# Antibody substitutions against a Paenibacillaceae DUF3795 protein

A tyrosine in a loop rich in acidic residues marked the antibody's site on this DUF3795 domain-containing protein from Paenibacillaceae. All structures and binding effects described here came from computation, not measurement.

Target sequence: MIYNGFYVDKNGRANKCPRCLNEQINGGEYCKISGVTIVNKCTRTDYNGYPECEEIAEGNACYCTKCGEKTTFFKEGLLLLGS

Starting Fv: VH: QVQLVQSGAEVKKPGSSVKVSCKASGYSFTGYYYHWVRQAPGQGLEWIGYIDTYDGSTEYNQKFKDKATITADESTNTAYMELSSLRSEDTAVYYCARGPKFFPYWGQGTLVTVSS VL: DIQMTQSPSTLSASVGDRVTITCSASSSDSPVHWYQQKPGKAPKLLIYTTSKLASGVPARFSGSGSGTEFTLTISSLQPDDFATYYCHQSYKGLSTFGQGTKVEVK

Here is the predicted structure of the unmutated complex.
Amino acid sequence: MIYNGFYVDKNGRANKCPRCLNEQINGGEYCKISGVTIVNKCTRTDYNGYPECEEIAEGNACYCTKCGEKTTFFKEGLLLLGS
Amino acid sequence: QVQLVQSGAEVKKPGSSVKVSCKASGYSFTGYYYHWVRQAPGQGLEWIGYIDTYDGSTEYNQKFKDKATITADESTNTAYMELSSLRSEDTAVYYCARGPKFFPYWGQGTLVTVSS
Amino acid sequence: DIQMTQSPSTLSASVGDRVTITCSASSSDSPVHWYQQKPGKAPKLLIYTTSKLASGVPARFSGSGSGTEFTLTISSLQPDDFATYYCHQSYKGLSTFGQGTKVEVK
């Protein structure tokens, strides 16, 4: 096993904060305690910085399967590739 | 910069159809989503539907599911919306827009007038 | 089905006023986006993802909210800000706009 992941639902949403493990996850996309994202999705942006893809990702996915860009969980340092 | 250029205004009779185009120009993008939004005279914005050009999938507002057909041609970076069985209440400005969840880029709008 | 209700429908204000527009949404899991529209023009994105300012938008515009209640605030109304404002939410691939709020000269 060279990586780990988090449980996410069909919307890419974790049931507890991937960083601080807070289980009181309300609506929205960020943990109220740590500020880290609770939704794993594609981070591809256009040249103005606006999202272009937003494809929902599995909890262990470092890269979007649609366009190949990094996921939010990977960008936040919540996931590791083997090294 | 991304520019969305729509086809020109149309005047149509009831019962006919119209096809509006929306071409992205000025700068090439890898984005996938074209949305269509209408605005009847003096009224608010109404979302019609979108096409995801990655796989050709579409979603429609239920109100427009039997009225509008959204297609795209990736080779020309152009989306289309066809409105069928036109009625006077279909008179509106029709906008195209791009973005997966919110719309930073809008076309200039196409006025479709349906009158006898 | 998302339903979005803006309040007020029309707002009369003077230059320099603090203006607040509210949007109630039926979905508690989705952020809200705000657009400005002037007569004969396409809508222009102002705020995305509830509170993020779009490129080129003046800092007097701000957004906030959570759950089902969201606000757009103009801290000091300018002549260029007389326009109609729409909230927008995307949920499960379906988009919905509020009915609009017209901000007009008092």

HC and LC denote the antibody's heavy and light chains, each numbered sequentially; unprefixed residues belong to the target. Each candidate was built on, and compared with, the best design so far, called the parent.

## HC Y33->I, Y105->W; LC D29->I, A54->K

HC Y33 in CDR-H1 hydrogen-bonded to K66, and HC Y105 in CDR-H3 to D46 and N48. LC D29 grazed G27 and G28, and LC A54 grazed Y50. The candidate was predicted to bind far worse and could not be placed reliably. Losing both tyrosine hydroxyls may have contributed.

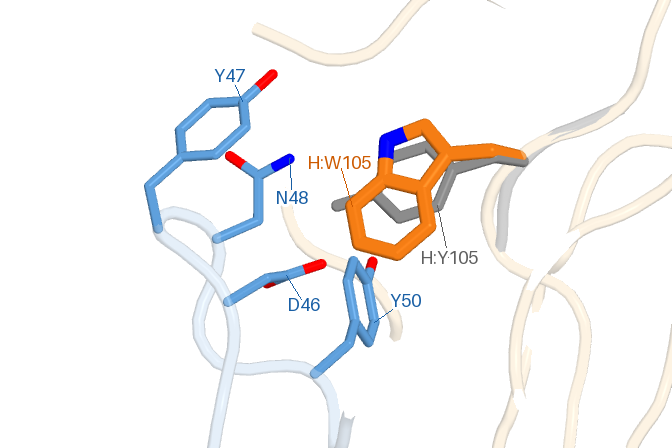
HC Y105->W near D46, N48 and Y50, overlaid on the parent's pose, with the old side chain gray, the new orange and target residues blue. The close-ups each come from a single predicted structure, whose polar contacts are dashed; some don't hold up in repeat predictions, and the text doesn't count them.

## HC Y32->K, F102->M; LC S30->G, S55->H

HC Y32 lay against C53 and K66, and HC F102 against Y50 and P51. LC S30 had no stable contact, while the LC S55 backbone bonded to Y50. This set was computed to be favorable and became the parent. HC K32 formed a salt bridge with E52, despite nearby R44, and LC H55 added packing on Y50; either could have helped. HC M102 retained the phenylalanine's partners.

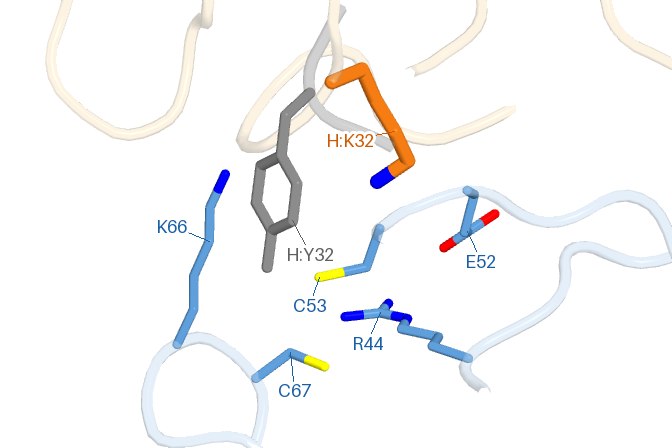
HC Y32->K with R44, E52, C53 and K66.

## HC Y33->S, D52->N, Y54->K; LC H55->S

The three HC residues held K66 through a hydrogen bond, a salt bridge and packing, respectively; LC H55 rested on Y50. Predicted binding was worse. All three HC replacements lost contact, and LC S55 kept only the backbone bond. Dismantling the polar and aromatic surroundings of K66 probably cost binding.

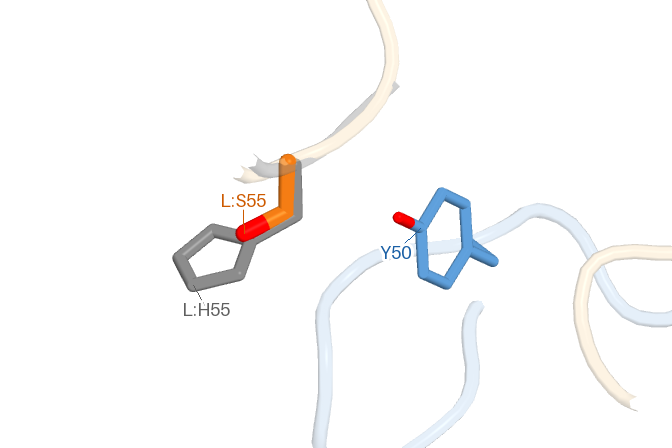
LC H55->S beside Y50, with the parent overlaid on the new pose.

## HC Y33->F, P100->F

HC Y33 bonded to K66, and HC P100 in CDR-H3 lay along P51 through E54. The pair was computed to be unfavorable. Without the hydroxyl, HC F33 only brushed E52 and K66. HC F100 lost P51 and neighboring contacts disappeared, suggesting that its bulk displaced the loop.

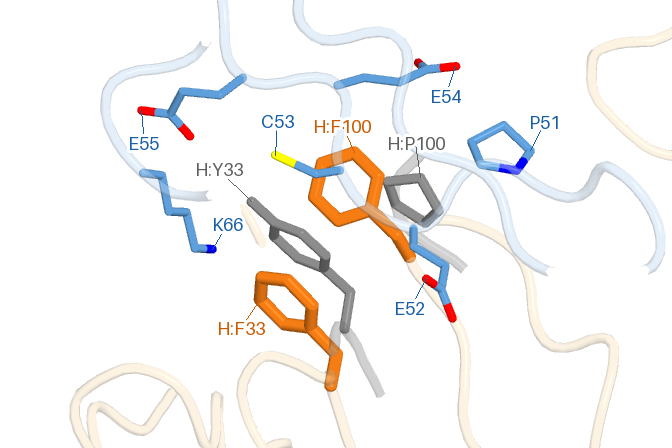
HC P100->F and Y33->F with P51 through E55 and K66.

## HC Y33->V; LC Y48->N

Besides the HC Y33 bond to K66, this changed a framework ring that covered Y50 and P51. The candidate was predicted to bind worse. Neither smaller side chain held the target, and new bonds from HC R98 to D46 and P51 apparently did not compensate.

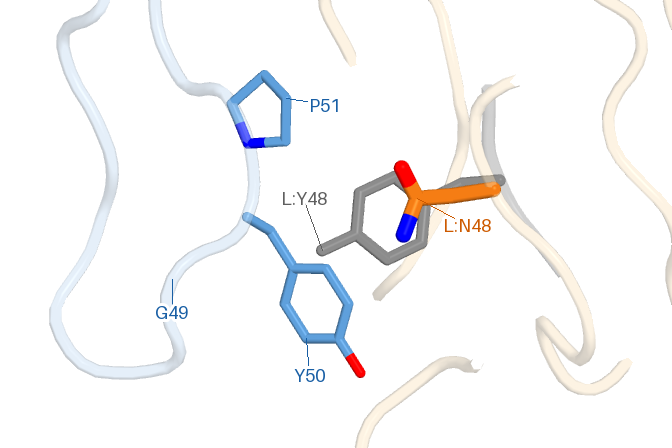
LC Y48->N near G49, Y50 and P51.

## HC Y27->F, D52->K, Y105->F; LC Y91->L

HC Y27 hydrogen-bonded to E52, HC D52 paired with K66, and HC Y105 bonded to D46 and N48. LC Y91 grazed N11. Together the substitutions were computed to be strongly unfavorable, leaving no dependable pose. Removing bonding hydroxyls and putting a positive charge opposite K66 were plausible causes.

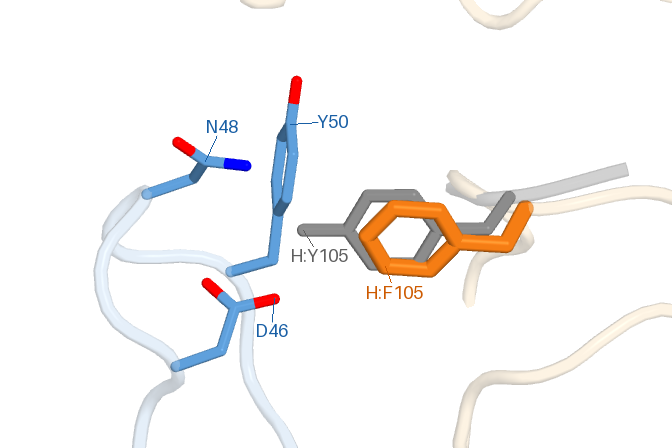
HC Y105->F with D46, N48 and Y50.

## HC Y105->R; LC K92->V

HC Y105 bonded to D46 and N48, whereas LC K92 in CDR-L3 only skimmed N11. Binding was predicted to be far worse. LC V92 still skimmed N11, and HC R105 formed a salt bridge with D46 but lost N48. Charge pairing seemed a poor replacement for the tyrosine's fit.

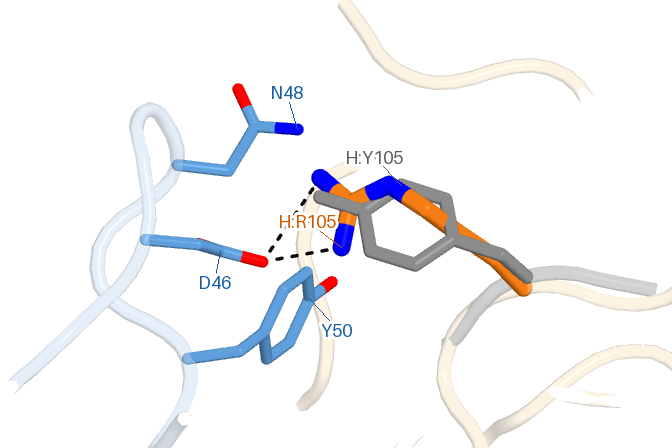
HC Y105->R with D46, N48 and Y50.

## HC Y33->K, Y54->V; LC G30->S, Y48->F

Both HC tyrosines engaged K66, LC G30 brushed G27, and LC Y48 covered Y50 and P51. The computed effect was unfavorable. LC F48 preserved the ring's contacts, but HC K33 and LC S30 had none and HC V54 hardly reached K66. The weaker hold on that lysine was the likelier problem.

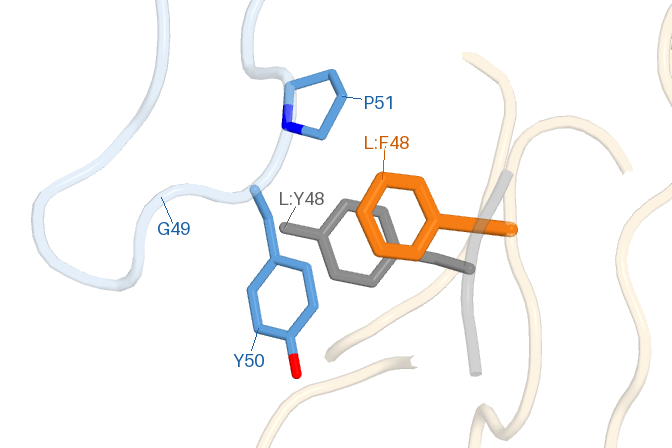
LC Y48->F against G49, Y50 and P51.

## HC P104->T; LC K92->S

HC P104 in CDR-H3 rested on Y50, and LC K92 skimmed N11. Predicted to bind better, this candidate became the parent. HC T104 kept Y50, and although LC S92 had no stable contact, neighboring LC Y91 gained a hydrogen bond and packing with K10. Removing a positive charge may have eased the approach to that lysine.

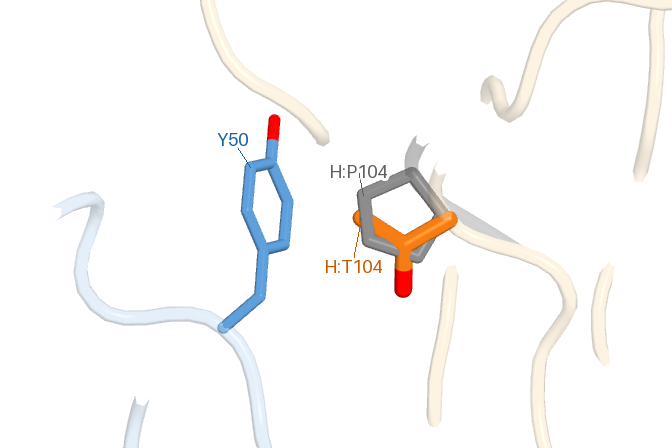
HC P104->T beside Y50.

## HC Y33->H, T104->I, Y105->I; LC A54->G

HC Y33 bonded to K66 and HC Y105 to D46 and N48; HC T104 and LC A54 flanked Y50. The combination was computed to be strongly unfavorable. HC I104 kept Y50, but HC H33 and LC G54 only grazed their partners, and HC I105 lost contact. The missing hydrogen bonds probably mattered.

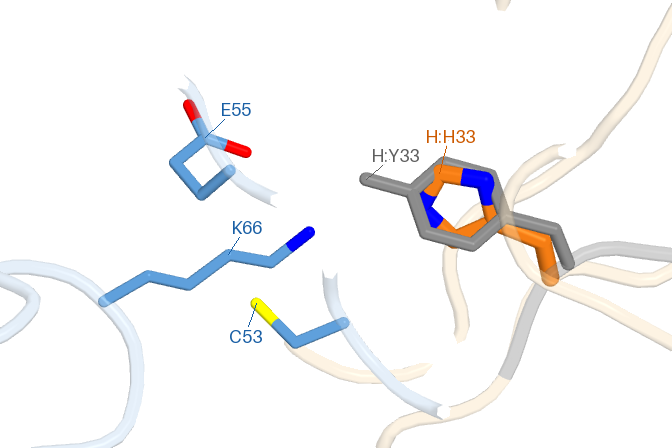
HC Y33->H near C53, E55 and K66.

## HC G26->A, Y105->N

HC G26 in CDR-H1 brushed Y47, and HC Y105 bonded to D46 and N48. Worse binding was predicted. Neither replacement held the target; asparagine, although polar, was probably too short to reproduce the tyrosine's bonds.

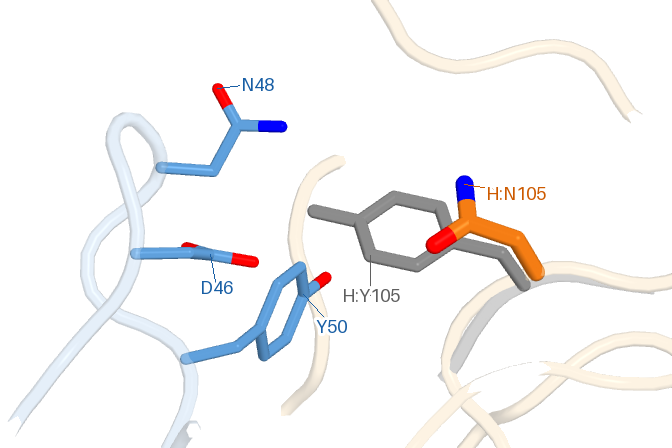
HC Y105->N with D46, N48 and Y50.

## HC Y54->K, P100->S, M102->R; LC K52->N

HC Y54 lay against K66, HC P100 along P51 through E54, and HC M102 against P51 and E54. LC K52 grazed Y30. The candidate was predicted to bind far worse. All three HC replacements bonded to target backbone, and HC R102 paired with E54, while the LC lost contacts with Y30, E29 and K10. The new polar bonds may not have repaid the lost packing.

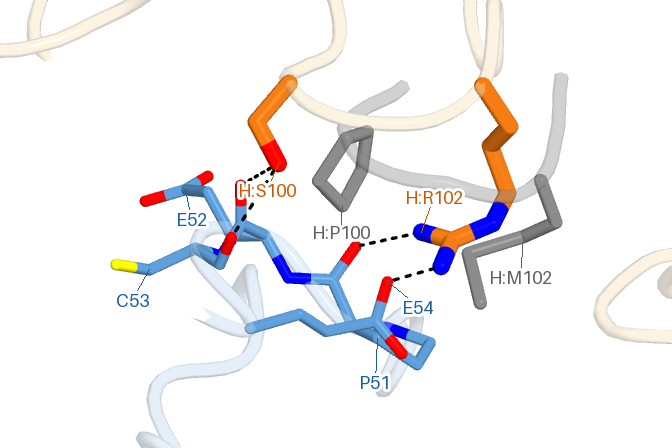
HC P100->S and M102->R with P51 through E54.

## HC R98->Q; LC G30->L, H55->N, Y91->V

HC R98 had no stable contact, and LC G30 grazed R13. LC H55 bonded to and lay against N48 and Y50, while LC Y91 engaged K10 and N11. The set was computed to be favorable and was carried forward. LC L30 packed against N11, LC N55 kept both hydrogen bonds, and HC Q98 and LC V91 held nothing. Elsewhere, the HC G31 backbone bonded to R44, HC Y105 reached Y50 and LC D29 met R13, so the gain may have been distributed.

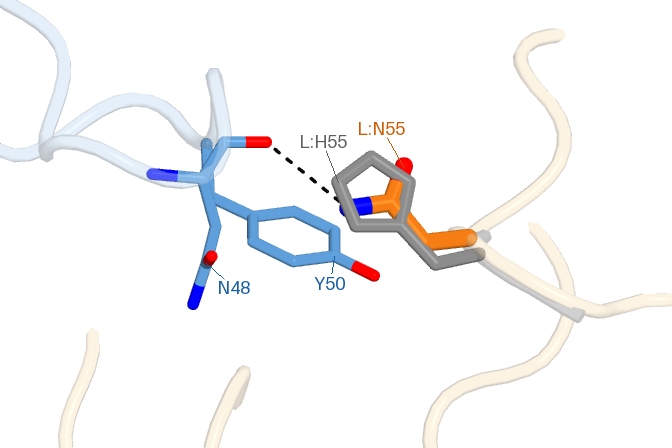
LC H55->N with N48 and Y50.

## HC Y54->W, T104->Y; LC D29->Q, Y48->W

HC Y54 bonded to the K66 backbone, HC T104 touched Y50, LC D29 touched R13, and LC Y48 covered Y50 and P51. Predicted binding became worse. The larger residues kept or extended their packing, but the HC Y54 bond vanished, as did the one from HC Y105 to D46. Extra bulk may have disturbed the polar fit.

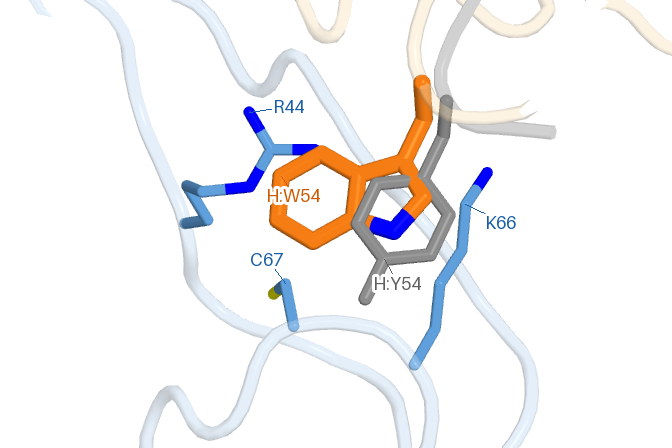
HC Y54->W with R44, K66 and C67.

## HC G31->K, Y33->I, Y105->K; LC T49->I

The HC G31 backbone bonded to R44, HC Y33 to K66, and HC Y105 to D46 and N48. LC T49 lay against E29. These substitutions were computed to be unfavorable. HC K31 and LC I49 preserved their contacts, whereas HC I33 only grazed K66 and HC K105 lost hold, again implicating the tyrosines.

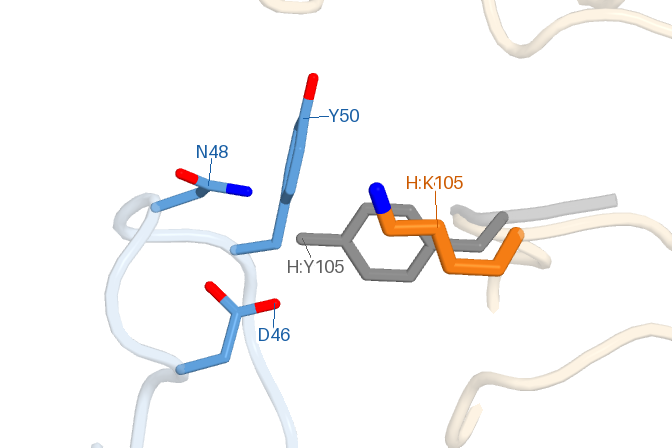
HC Y105->K with D46, N48 and Y50.

## HC G26->S, G31->T, K32->D, Y54->L

The glycine backbones bonded to Y47 and R44, respectively, HC K32 paired with E52, and HC Y54 held K66. The candidate was predicted to bind far worse, with no trustworthy placement. An aspartate facing E52 could have turned attraction into repulsion, and replacing the glycines may have strained CDR-H1.

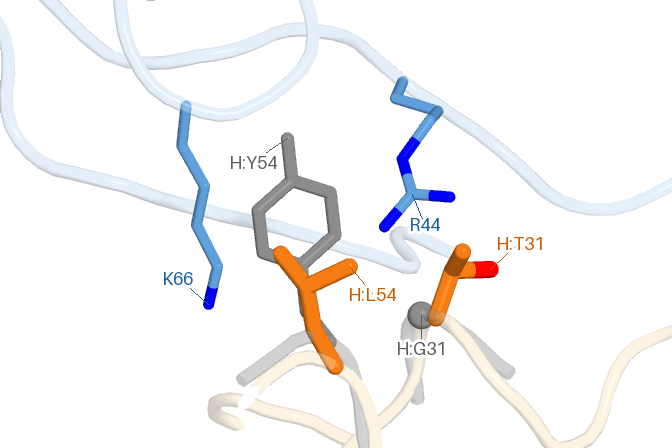
HC Y54->L and G31->T near R44 and K66, overlaid on the parent's pose.

## HC P100->H, T104->I; LC P31->Y, T49->Y

HC P100 spanned P51 through E54, HC T104 touched Y50, and both LC residues lay near E29. The computed effect was strongly unfavorable. The new tyrosines bonded to E29 and E54, respectively, and HC I104 kept Y50. However, HC H100 held only C53 and its neighbors lost packing, suggesting a poorly seated CDR-H3.

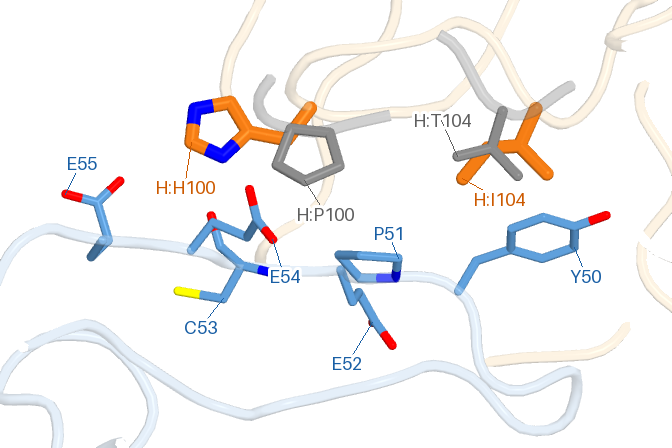
HC P100->H and T104->I with Y50 through E55.

## What the predictions favored

The best design came from the candidate that introduced LC L30. It was predicted to bind far better than the start, with moderate confidence in its interface. It carried HC Y32->K, R98->Q, F102->M and P104->T, plus LC S30->L, S55->N, Y91->V and K92->S.

Final Fv: VH: QVQLVQSGAEVKKPGSSVKVSCKASGYSFTGKYYHWVRQAPGQGLEWIGYIDTYDGSTEYNQKFKDKATITADESTNTAYMELSSLRSEDTAVYYCAQGPKMFTYWGQGTLVTVSS VL: DIQMTQSPSTLSASVGDRVTITCSASSSDLPVHWYQQKPGKAPKLLIYTTSKLANGVPARFSGSGSGTEFTLTISSLQPDDFATYYCHQSVSGLSTFGQGTKVEVK

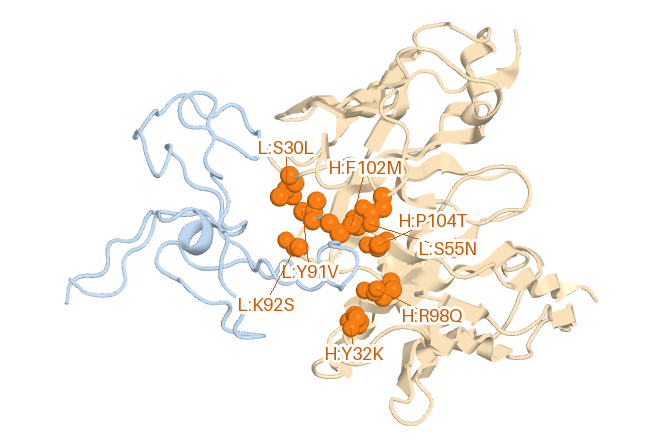
The final complex, with the target pale blue, the antibody pale orange and side chains differing from the start as orange spheres.

The predictions favored surrounding Y50 and P51 with an aromatic ring at LC 48, moderately sized side chains at HC 102 and 104, and a residue at LC 55 that both packed and hydrogen-bonded. They favored a compact proline at HC 100 along P51 through E54, a positive charge at HC 32 opposite E52, and tyrosine at HC 105 for D46 and N48. K66 was best served by HC Y33 and Y54 together with acidic HC D52.

Substitutions always came in groups, so individual credit remained uncertain. Still, every candidate replacing HC Y33, Y54, P100 or Y105 was predicted to bind worse. The predictions argued against those replacements, against reversing the charges facing E52 and K66, and against adding bulk or new polar bonds at the expense of the existing fit.